The target was 2-hydroxychromene-2-carboxylate isomerase from Hyphomicrobiales.

Target sequence: MADKDPIAFYFDIFSPFAYLASHRIDAIAMRYGRTTDWRPVLVGITVLKVMGMKPLMTYPLKGPYLRRDAERLAQMWNVPFQFHGLKGHHSLNAMRAYVWLKQSDPALAKRFAQAMYRRLWVDNQDITQPEDVMVEAAKLGIDTTELRAAITSDAIKKALKDEVESAINKGVFGVPFVIADDEPFFGCDHLPMLEHWLEHGRWKTA

Starting nanobody sequence: QVQLVESGGGLVQVGGSLRLSCVVSGSISNLPFIGWYRQAPGKRREMVADILGDLEPDYAGSVKGRFTISRDNAKKTSYLQMNNVKPEDTGVYYCRLSVLGEYWGQGTQVTVSS

Predicted complex (target, then binder):
């Protein structure tokens, strides 16, 4: 039962829905005897370019709906959440930091990702600049001299690029995106379908 | 179906310049993951330069500062500007597109003569 691959959780700090799902995915996996692998994606910079799309929040009718949906889901799940008004921001440095941390300490990398999520979606503070990342890393006891060197290195830049390329080649078109035993699930509203899949291993119930 | 066609290869003197082109055709709207690779005789194919989305281009250490990758999404074309070429730059140059699969061109020969 327990020898299956980790459940892949594709996330981007800049996604409010991935932030919300990040509060539930590990507990869901654990309930069914599984582990998770949190895999970084740069949705706005890379995935949306493949799709020829703009960020969903920028669309006139869809954007307001998605904002309301994130807010009500946060309330239902009792997750702290405040929608930010920041413009021209991205998660590049945060995700490079995540990749470096994950190479040696996946548990610390998750705590860092959650700190960056809280910085953006609770405290409404910028995450774009290296200094934004170093401030949060320092609170976790991470060596910021080493971290700053890592996120500017060719090796870490390539590692993140390879992660994003791999995600897109597996069909990741947005986040949160979950792959469990080659079955894909997009969005917070598909987490119950993920649980059905993990429990039964098939779709037909009768 | 996606097809990649390289052009612009040929003979070039040491220290000279050459511009390679890769035209992409088929059902794709832009070139989000386009790169250039090369293969010298008896060696493995190696990355020369690539672009991923809006990220800054990456270069192999051996070509950094001498080669420049670019793309024109409207023309579905990637370019590799090769400056100050060296004998070790000799090889077959391939463009690669990685979008829901991996696509390679047929390659274009670059030969650096002394």
């Amino acid at each position: 039962m327990a020898d299956k691959d980790p459940i892949a959780f594709y996330f981007d700090i800049f996604s409010p829905f991935a932030y919300l799902a990040s509060h539930r995915i590990d507990a869901i996996a654990m309930r069914y005897g599984r582990t998770t692998d949190w895999r970084p994606v740069l949705v706005g910079i890379t995935v949306l370019k493949v799709m020829g799309m703009k960020p969903l929040m920028t669309y006139p009718l869809k954007g307001p709906y998605l904002r309301r949906d994130a807010e009500r889901l946060a309330q239902m799940w009792n997750v702290p959440f405040q929608f930010h008004g920041l413009k021209g921001h991205h998660s590049l440095n945060a995700m490079r930091a995540y990749v470096w941390l994950k190479q040696s300490d996946p548990a610390l990398a998750k705590r860092f990702a959650q700190a960056m999520y809280r910085r953006l979606w609770v405290d409404n503070q910028d995450i774009t600049q290296p200094e934004d990342v170093m401030v949060e890393a320092a609170k976790l006891g991470i060596d910021t001299t080493e971290l700053r060197a890592a996120i500017t290195s060719d090796a870490i830049k390539k590692a993140l690029k390879d992660e994003v390329e791999s995600a897109i080649n597996k069909g990741v078109f947005g986040v949160p995106f979950v792959i469990a035993d080659d079955e894909p699930f997009f969005g917070c509203d598909h987490l119950p379908m993920l649980e059905h899949w993990l429990e039964h291993g098939r779709w037909k119930t009768a | 179906q996606v097809q990649l066609v390289e052009s612009g290869g040929g003979l070039v003197q040491v220290g000279g310049s050459l511009r390679l082109s890769c035209v992409v055709s088929g059902s794709i709207s832009n070139l989000p993951f386009i790169g250039w690779y090369r293969q010298a005789p008896g060696k493995r194919r190696e990355m020369v330069a690539d672009i991923l989305g809006d990220l800054e281009p990456d270069y192999a250490g051996s070509v950094k500062g001498r080669f420049t990758i670019s793309r024109d999404n409207a023309k579905k074309t990637s370019y590799l500007q090769m400056n100050n070429v060296k004998p070790e730059d000799t090889g077959v140059y391939y463009c690669r597109l990685s979008v829901l699969g991996e696509y390679w061109g047929q390659g274009t020969q670059v030969t650096v003569s002394s």

All structures and binding outcomes described here were computed by a model, and none was measured.

The first variant carried Leu55Ile in the nanobody's CDR2 loop (residues are numbered sequentially along each chain). Leu55 had no reliable contacts, since the model could not confidently place the starting nanobody on the target. The mutation was predicted to strengthen binding, and this variant became the working design. Ile55 rested against the target's Ile45 and Leu92, so its side chain, branched closer to the backbone, may have fitted that hydrophobic patch better.

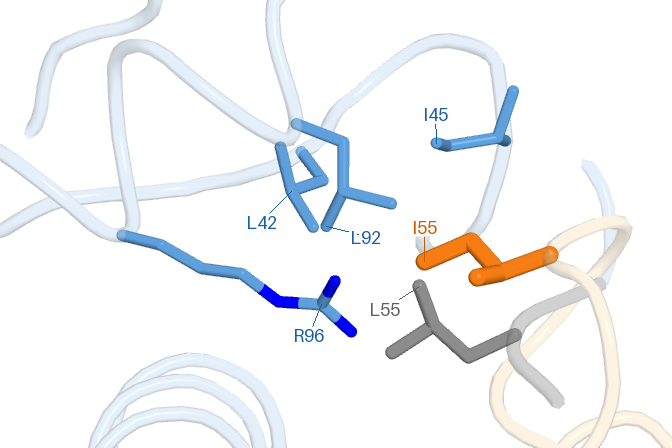
Leu55Ile, with the old side chain in gray, the new one in orange, and target residues Leu42, Ile45, Leu92 and Arg96 in blue. These views use one predicted model apiece and draw its polar contacts as dashes; a bond that most other predictions lack is treated as absent in the text.

In CDR3, Gly101Ser changed a residue whose backbone formed a hydrogen bond with the target's Asn169. It was computed to be unfavorable, and Gly101 stayed. The model no longer settled on a binding position. Glycine can adopt backbone shapes that other residues find costly, and the loop may have needed one here.

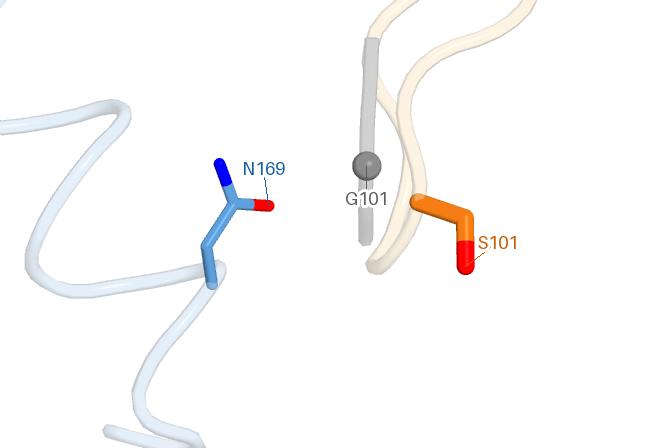
Gly101Ser, shown with the target's Asn169.

Pro32Ala replaced a CDR1 proline that lay against the target's Val50. Predicted binding was essentially unchanged, and the mutation was not kept. Ala32 only grazed the target's Lys49. Elsewhere, the binder gained contacts with target residues Val164 and Ile168, but its Asp54 stopped packing against Ile45 and its Arg96 lost a salt bridge to Glu165. These shifts may have cancelled out.

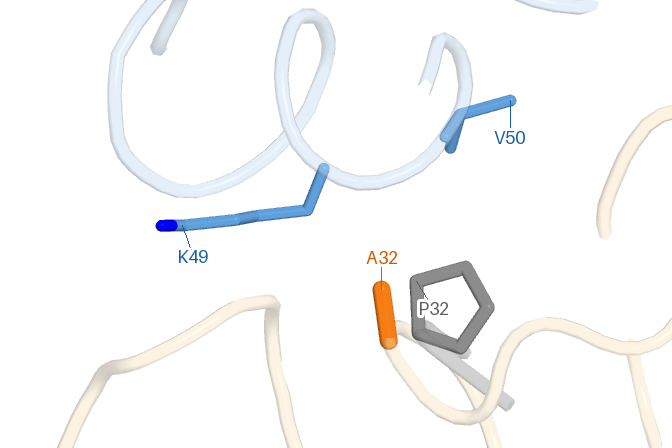
Pro32Ala beside the target's Lys49 and Val50.

Arg96Ala removed the CDR3 arginine that paired with the target's Glu165 while sitting near the like-charged Lys161. This was predicted to destabilize the complex severely and was discarded. No dependable arrangement of the proteins remained, suggesting that the salt bridge was worth more than any repulsion from the lysine, though the arginine may also have supported the loop.

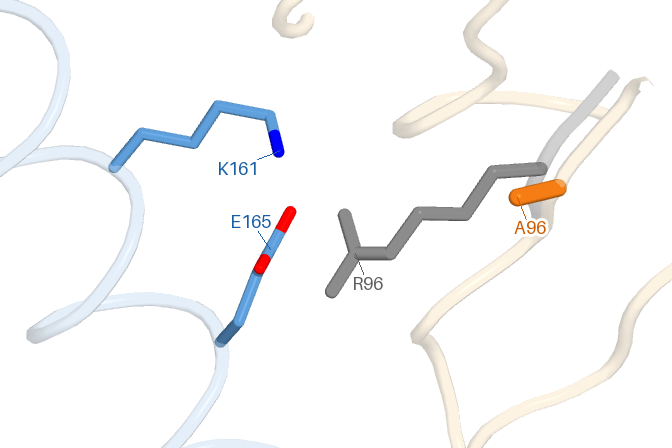
The binder's Arg96Ala, with target residues Lys161 and Glu165.

The next variant was Phe33Leu/Gly53Thr. In CDR1, Phe33 touched the target's Thr46, Val50, Glu165 and Ile168, while Gly53 in CDR2 brushed Ile45 and Thr46. The pair was computed to be about neutral and was not adopted. Leu33 retained only Glu165, and Thr53 leaned on Ile45. The binder's Asn30 reached Lys49, its Ile55 moved from Leu92 to His90, and its Asp54 let go of Ile45. The new contacts apparently just offset the lost ones.

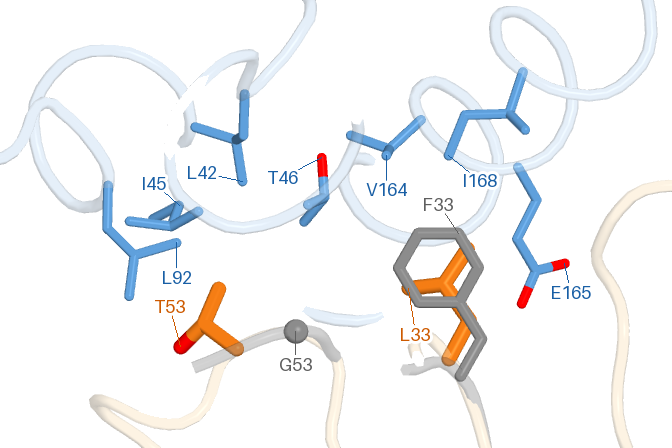
Phe33Leu/Gly53Thr among target residues including Ile45, Thr46, Glu165 and Ile168.

Ser98Gly/Gly101Lys altered CDR3, where Ser98 hydrogen-bonded to the target's Glu165 and the Gly101 backbone to Asn169. By the model, this variant was less likely to bind, so the working design stood. It could not be placed with confidence. Losing Gly101 was a plausible cause, given the earlier serine result, but the pair did not separate the effects.

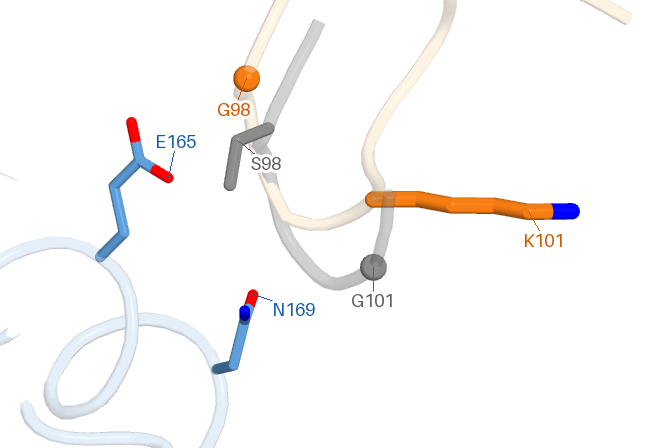
Ser98Gly/Gly101Lys, with the target's Glu165 and Asn169.

Arg96Ala/Ser98Thr changed binder residues that both engaged the target's Glu165, through a salt bridge and a hydrogen bond respectively. The combination was predicted to weaken binding greatly and was dropped. The model found no convincing complex. Arg96Ala had done similar damage alone, so little could be learned about the threonine.

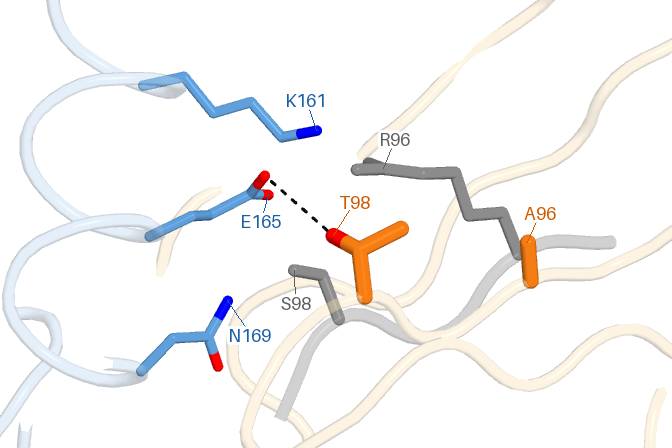
Arg96Ala/Ser98Thr near target residues Lys161, Glu165 and Asn169.

Back in CDR2, Leu52Phe enlarged a side chain that sat against the target's Thr46 and Lys161. It was predicted to stabilize the complex substantially and entered the working design. Phe52 kept those partners and also reached Val164 and Glu165. The broad aromatic ring probably covered more of the target helix, where even lysine and glutamate offer nonpolar stretches for packing.

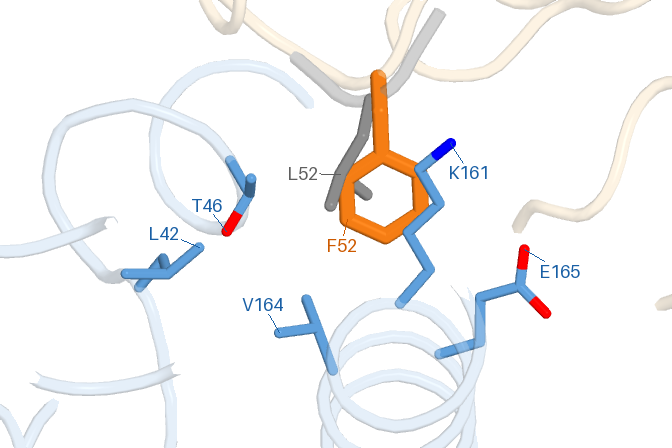
Leu52Phe, with the target's Leu42, Thr46, Lys161, Val164 and Glu165.

Phe52Asn then exchanged that ring, with its contacts to the target's Thr46, Lys161, Val164 and Glu165, for a small polar amide. The model rated the variant far less likely to bind, and Phe52 remained. No clear binding position emerged. Taken together, asparagine, leucine and phenylalanine suggested that this site rewarded a large hydrophobic surface.

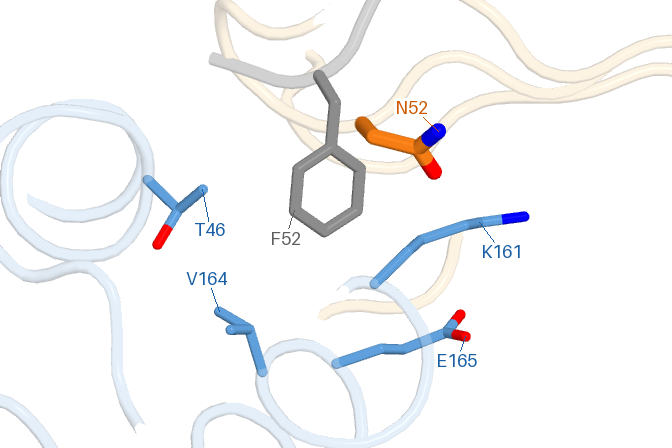
Phe52Asn, with the target's Thr46, Lys161, Val164 and Glu165.

In Pro32Ile/Gly53Pro, the original proline contacted the target's Lys49 and Val50, and the glycine lightly touched Ile45, Thr46 and Lys49. Computed to be strongly unfavorable, the pair was set aside. Ile32 met Val50 and Pro53 met Lys49. Although salt bridges formed to the target's Asp154 and Lys157, the binder lost the Asp54 backbone hydrogen bond to Ile45 and the Asp58 salt bridge to Lys161. A rigid proline may have distorted CDR2, but neither mutation was tested alone.

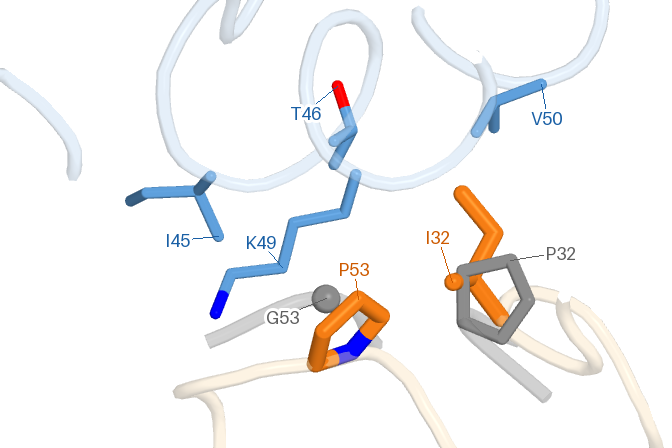
Pro32Ile/Gly53Pro beside target residues Ile45, Thr46, Lys49 and Val50.

Pro32Arg/Ser98Gln replaced the same proline, next to the target's Lys49 and Val50, along with the serine that touched and hydrogen-bonded to Glu165. Binding was predicted to weaken sharply, and neither mutation was retained. The model could not dock this variant reliably. Either longer side chain might have crowded the interface.

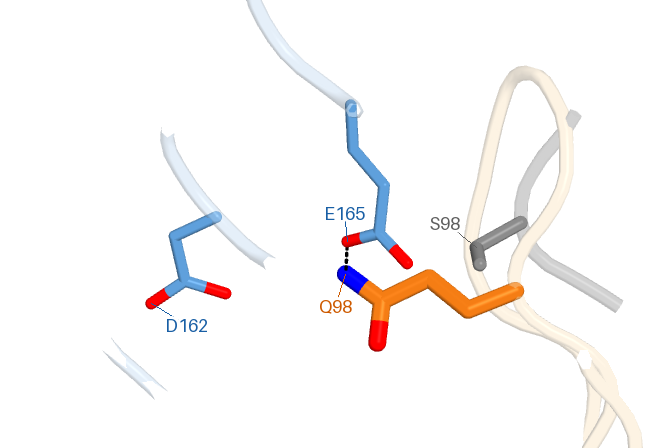
Ser98Gln from this pair, with the target's Asp162 and Glu165.

Ser29Leu/Ser98Gly combined a change at a CDR1 serine that had no consistent target contact with removal of the side chain bonded to the target's Glu165. This variant was more likely to bind, by the model, and became the working design. Leu29 settled against the target's Val50, which the binder's Pro32 and Val99 released. Val99 now met Ile168, and the Gly98 backbone hydrogen-bonded to Asn169. Both new hydrophobic packing and a more pliable CDR3 could have contributed.

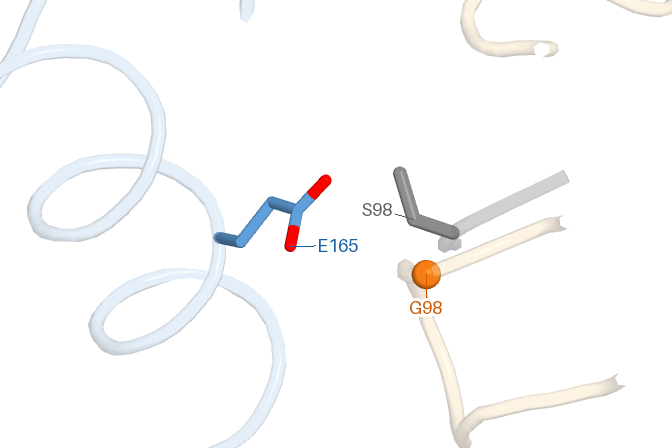
Ser98Gly from this pair, with the target's Glu165.

Pro32Ala/Phe33Ile changed CDR1 neighbors: the proline then touched the target's Lys49, and the phenylalanine touched Thr46, Val50 and Ile168. The pair was predicted to stabilize the complex and was carried forward. Ala32 contacted Lys49 and Val50, and Ile33 contacted Val50. The binder's Asn30 also packed against Val50 and formed hydrogen bonds to the backbone of Lys49 and Val50. Smaller residues may have let the loop lie closer. Pro32Ala had been neutral in an earlier design, so the gain could not be assigned to either mutation.

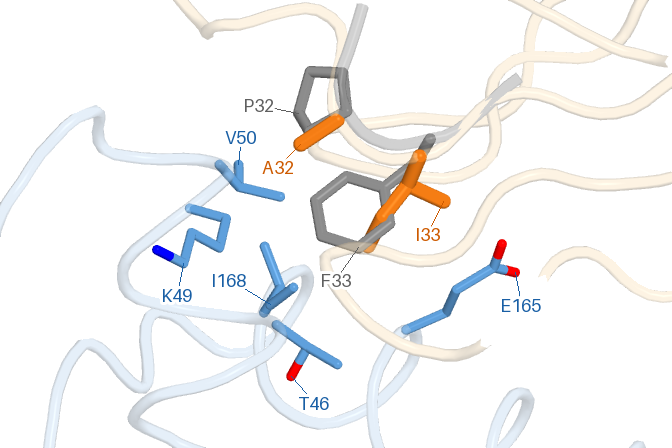
Pro32Ala/Phe33Ile, with target residues Thr46, Lys49, Val50, Glu165 and Ile168.

Gly98Ser restored serine where the glycine backbone bonded to the target's Asn169. The reversal was computed to be unfavorable, and Gly98 stayed. Ser98 preserved that bond and regained the one to Glu165, so the contacts did not explain the result. Glycine may simply have suited the loop's shape better.

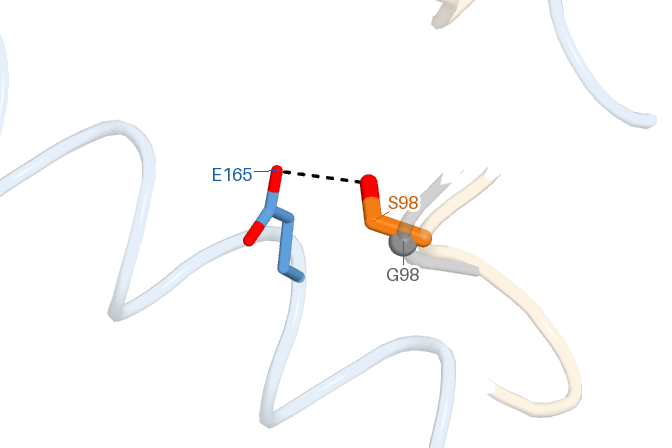
Gly98Ser next to the target's Glu165.

Asp54Tyr replaced a CDR2 residue that lay against the target's Ile45 and Lys49, with a backbone hydrogen bond to the former and a salt bridge to the latter. It was predicted to weaken binding and was left out. Tyr54 maintained the packing and backbone bond, and the binder's Ile55 gained contact with Ile45, but the salt bridge gave way to a hydrogen bond. A negative charge beside Lys49 seemed to matter more than added bulk.

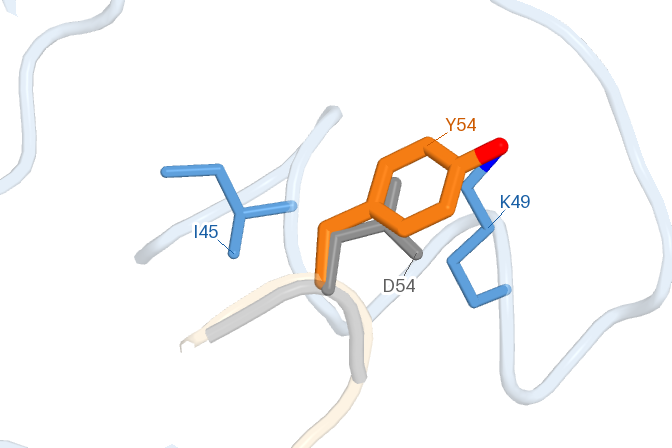
Asp54Tyr, with the target's Ile45 and Lys49.

Asp54Phe/Gly98Thr changed that same aspartate, paired with the target's Lys49, and the glycine bonded to Asn169. The model predicted a large destabilization of the complex, leaving the working design unchanged. Phe54 kept the packing and backbone bond but had no polar link to Lys49, while Thr98 bonded to Glu165 in place of Asn169. Despite fresh contacts elsewhere, the binder lost Leu29's packing and Asn30's backbone bond with Val50, as well as Val99's contact with Ile168. Both mutations probably cost something, judging from the single changes at these positions.

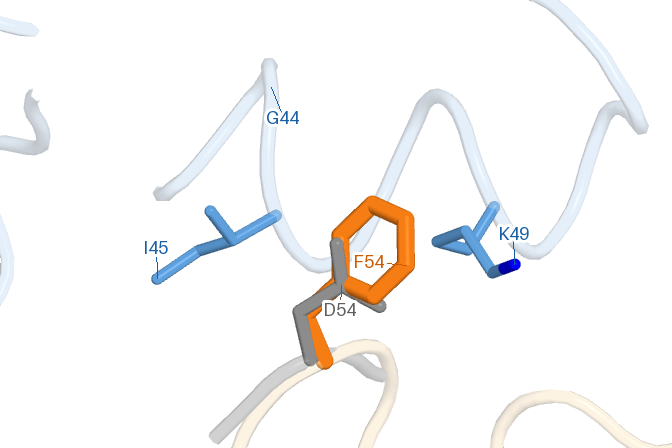
Asp54Phe from this pair, with target residues Gly44, Ile45 and Lys49.

The best design overall carried Ser29Leu/Pro32Ala/Phe33Ile/Leu52Phe/Leu55Ile/Ser98Gly. It had a confidently modelled interface and was predicted to be far more likely to bind than the starting nanobody.

Final sequence: QVQLVESGGGLVQVGGSLRLSCVVSGSILNLAIIGWYRQAPGKRREMVADIFGDIEPDYAGSVKGRFTISRDNAKKTSYLQMNNVKPEDTGVYYCRLGVLGEYWGQGTQVTVSS

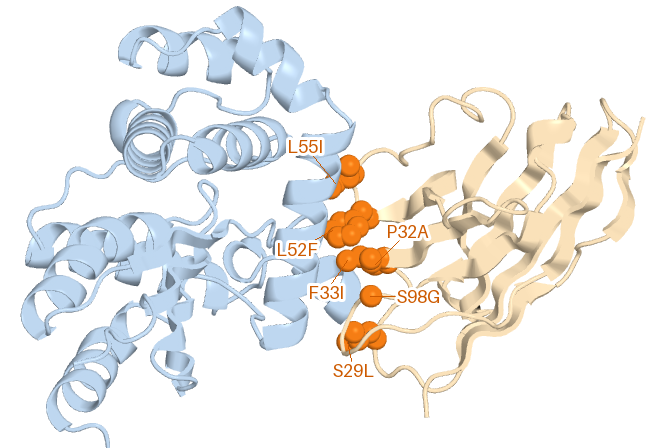
The whole final complex, with the target in pale blue, the binder in pale orange, and side chains that differ from the start as orange spheres.

Against this target, the predictions favored hydrophobic packing flanked by complementary charges. The largest gain came from an aromatic ring at binder position 52, spanning the target's Thr46, Lys161, Val164 and Glu165. Isoleucine was preferred to leucine at 55, beside the target's Leu92. In CDR1, the favored combination gathered Leu29, a small Ala32 and Ile33 around the target's Val50, with Asn30 bonding to the nearby target backbone.

The favored charges were the binder's Arg96 opposite Glu165 and its Asp54 opposite Lys49. Its Asp50 and Asp58 also paired with the target's Lys161, though neither was mutated. In CDR3, the model preferred glycine at 98 and 101, with the loop's backbone bonding to the target's Asn169 and Val99 resting on Ile168. The predictions argued against removing the charge at 54 or 96, putting a small polar residue at 52, or adding side chains at 98 or 101. Proline at 53 and bulky residues at 32 also looked risky, although that evidence came only from paired mutations.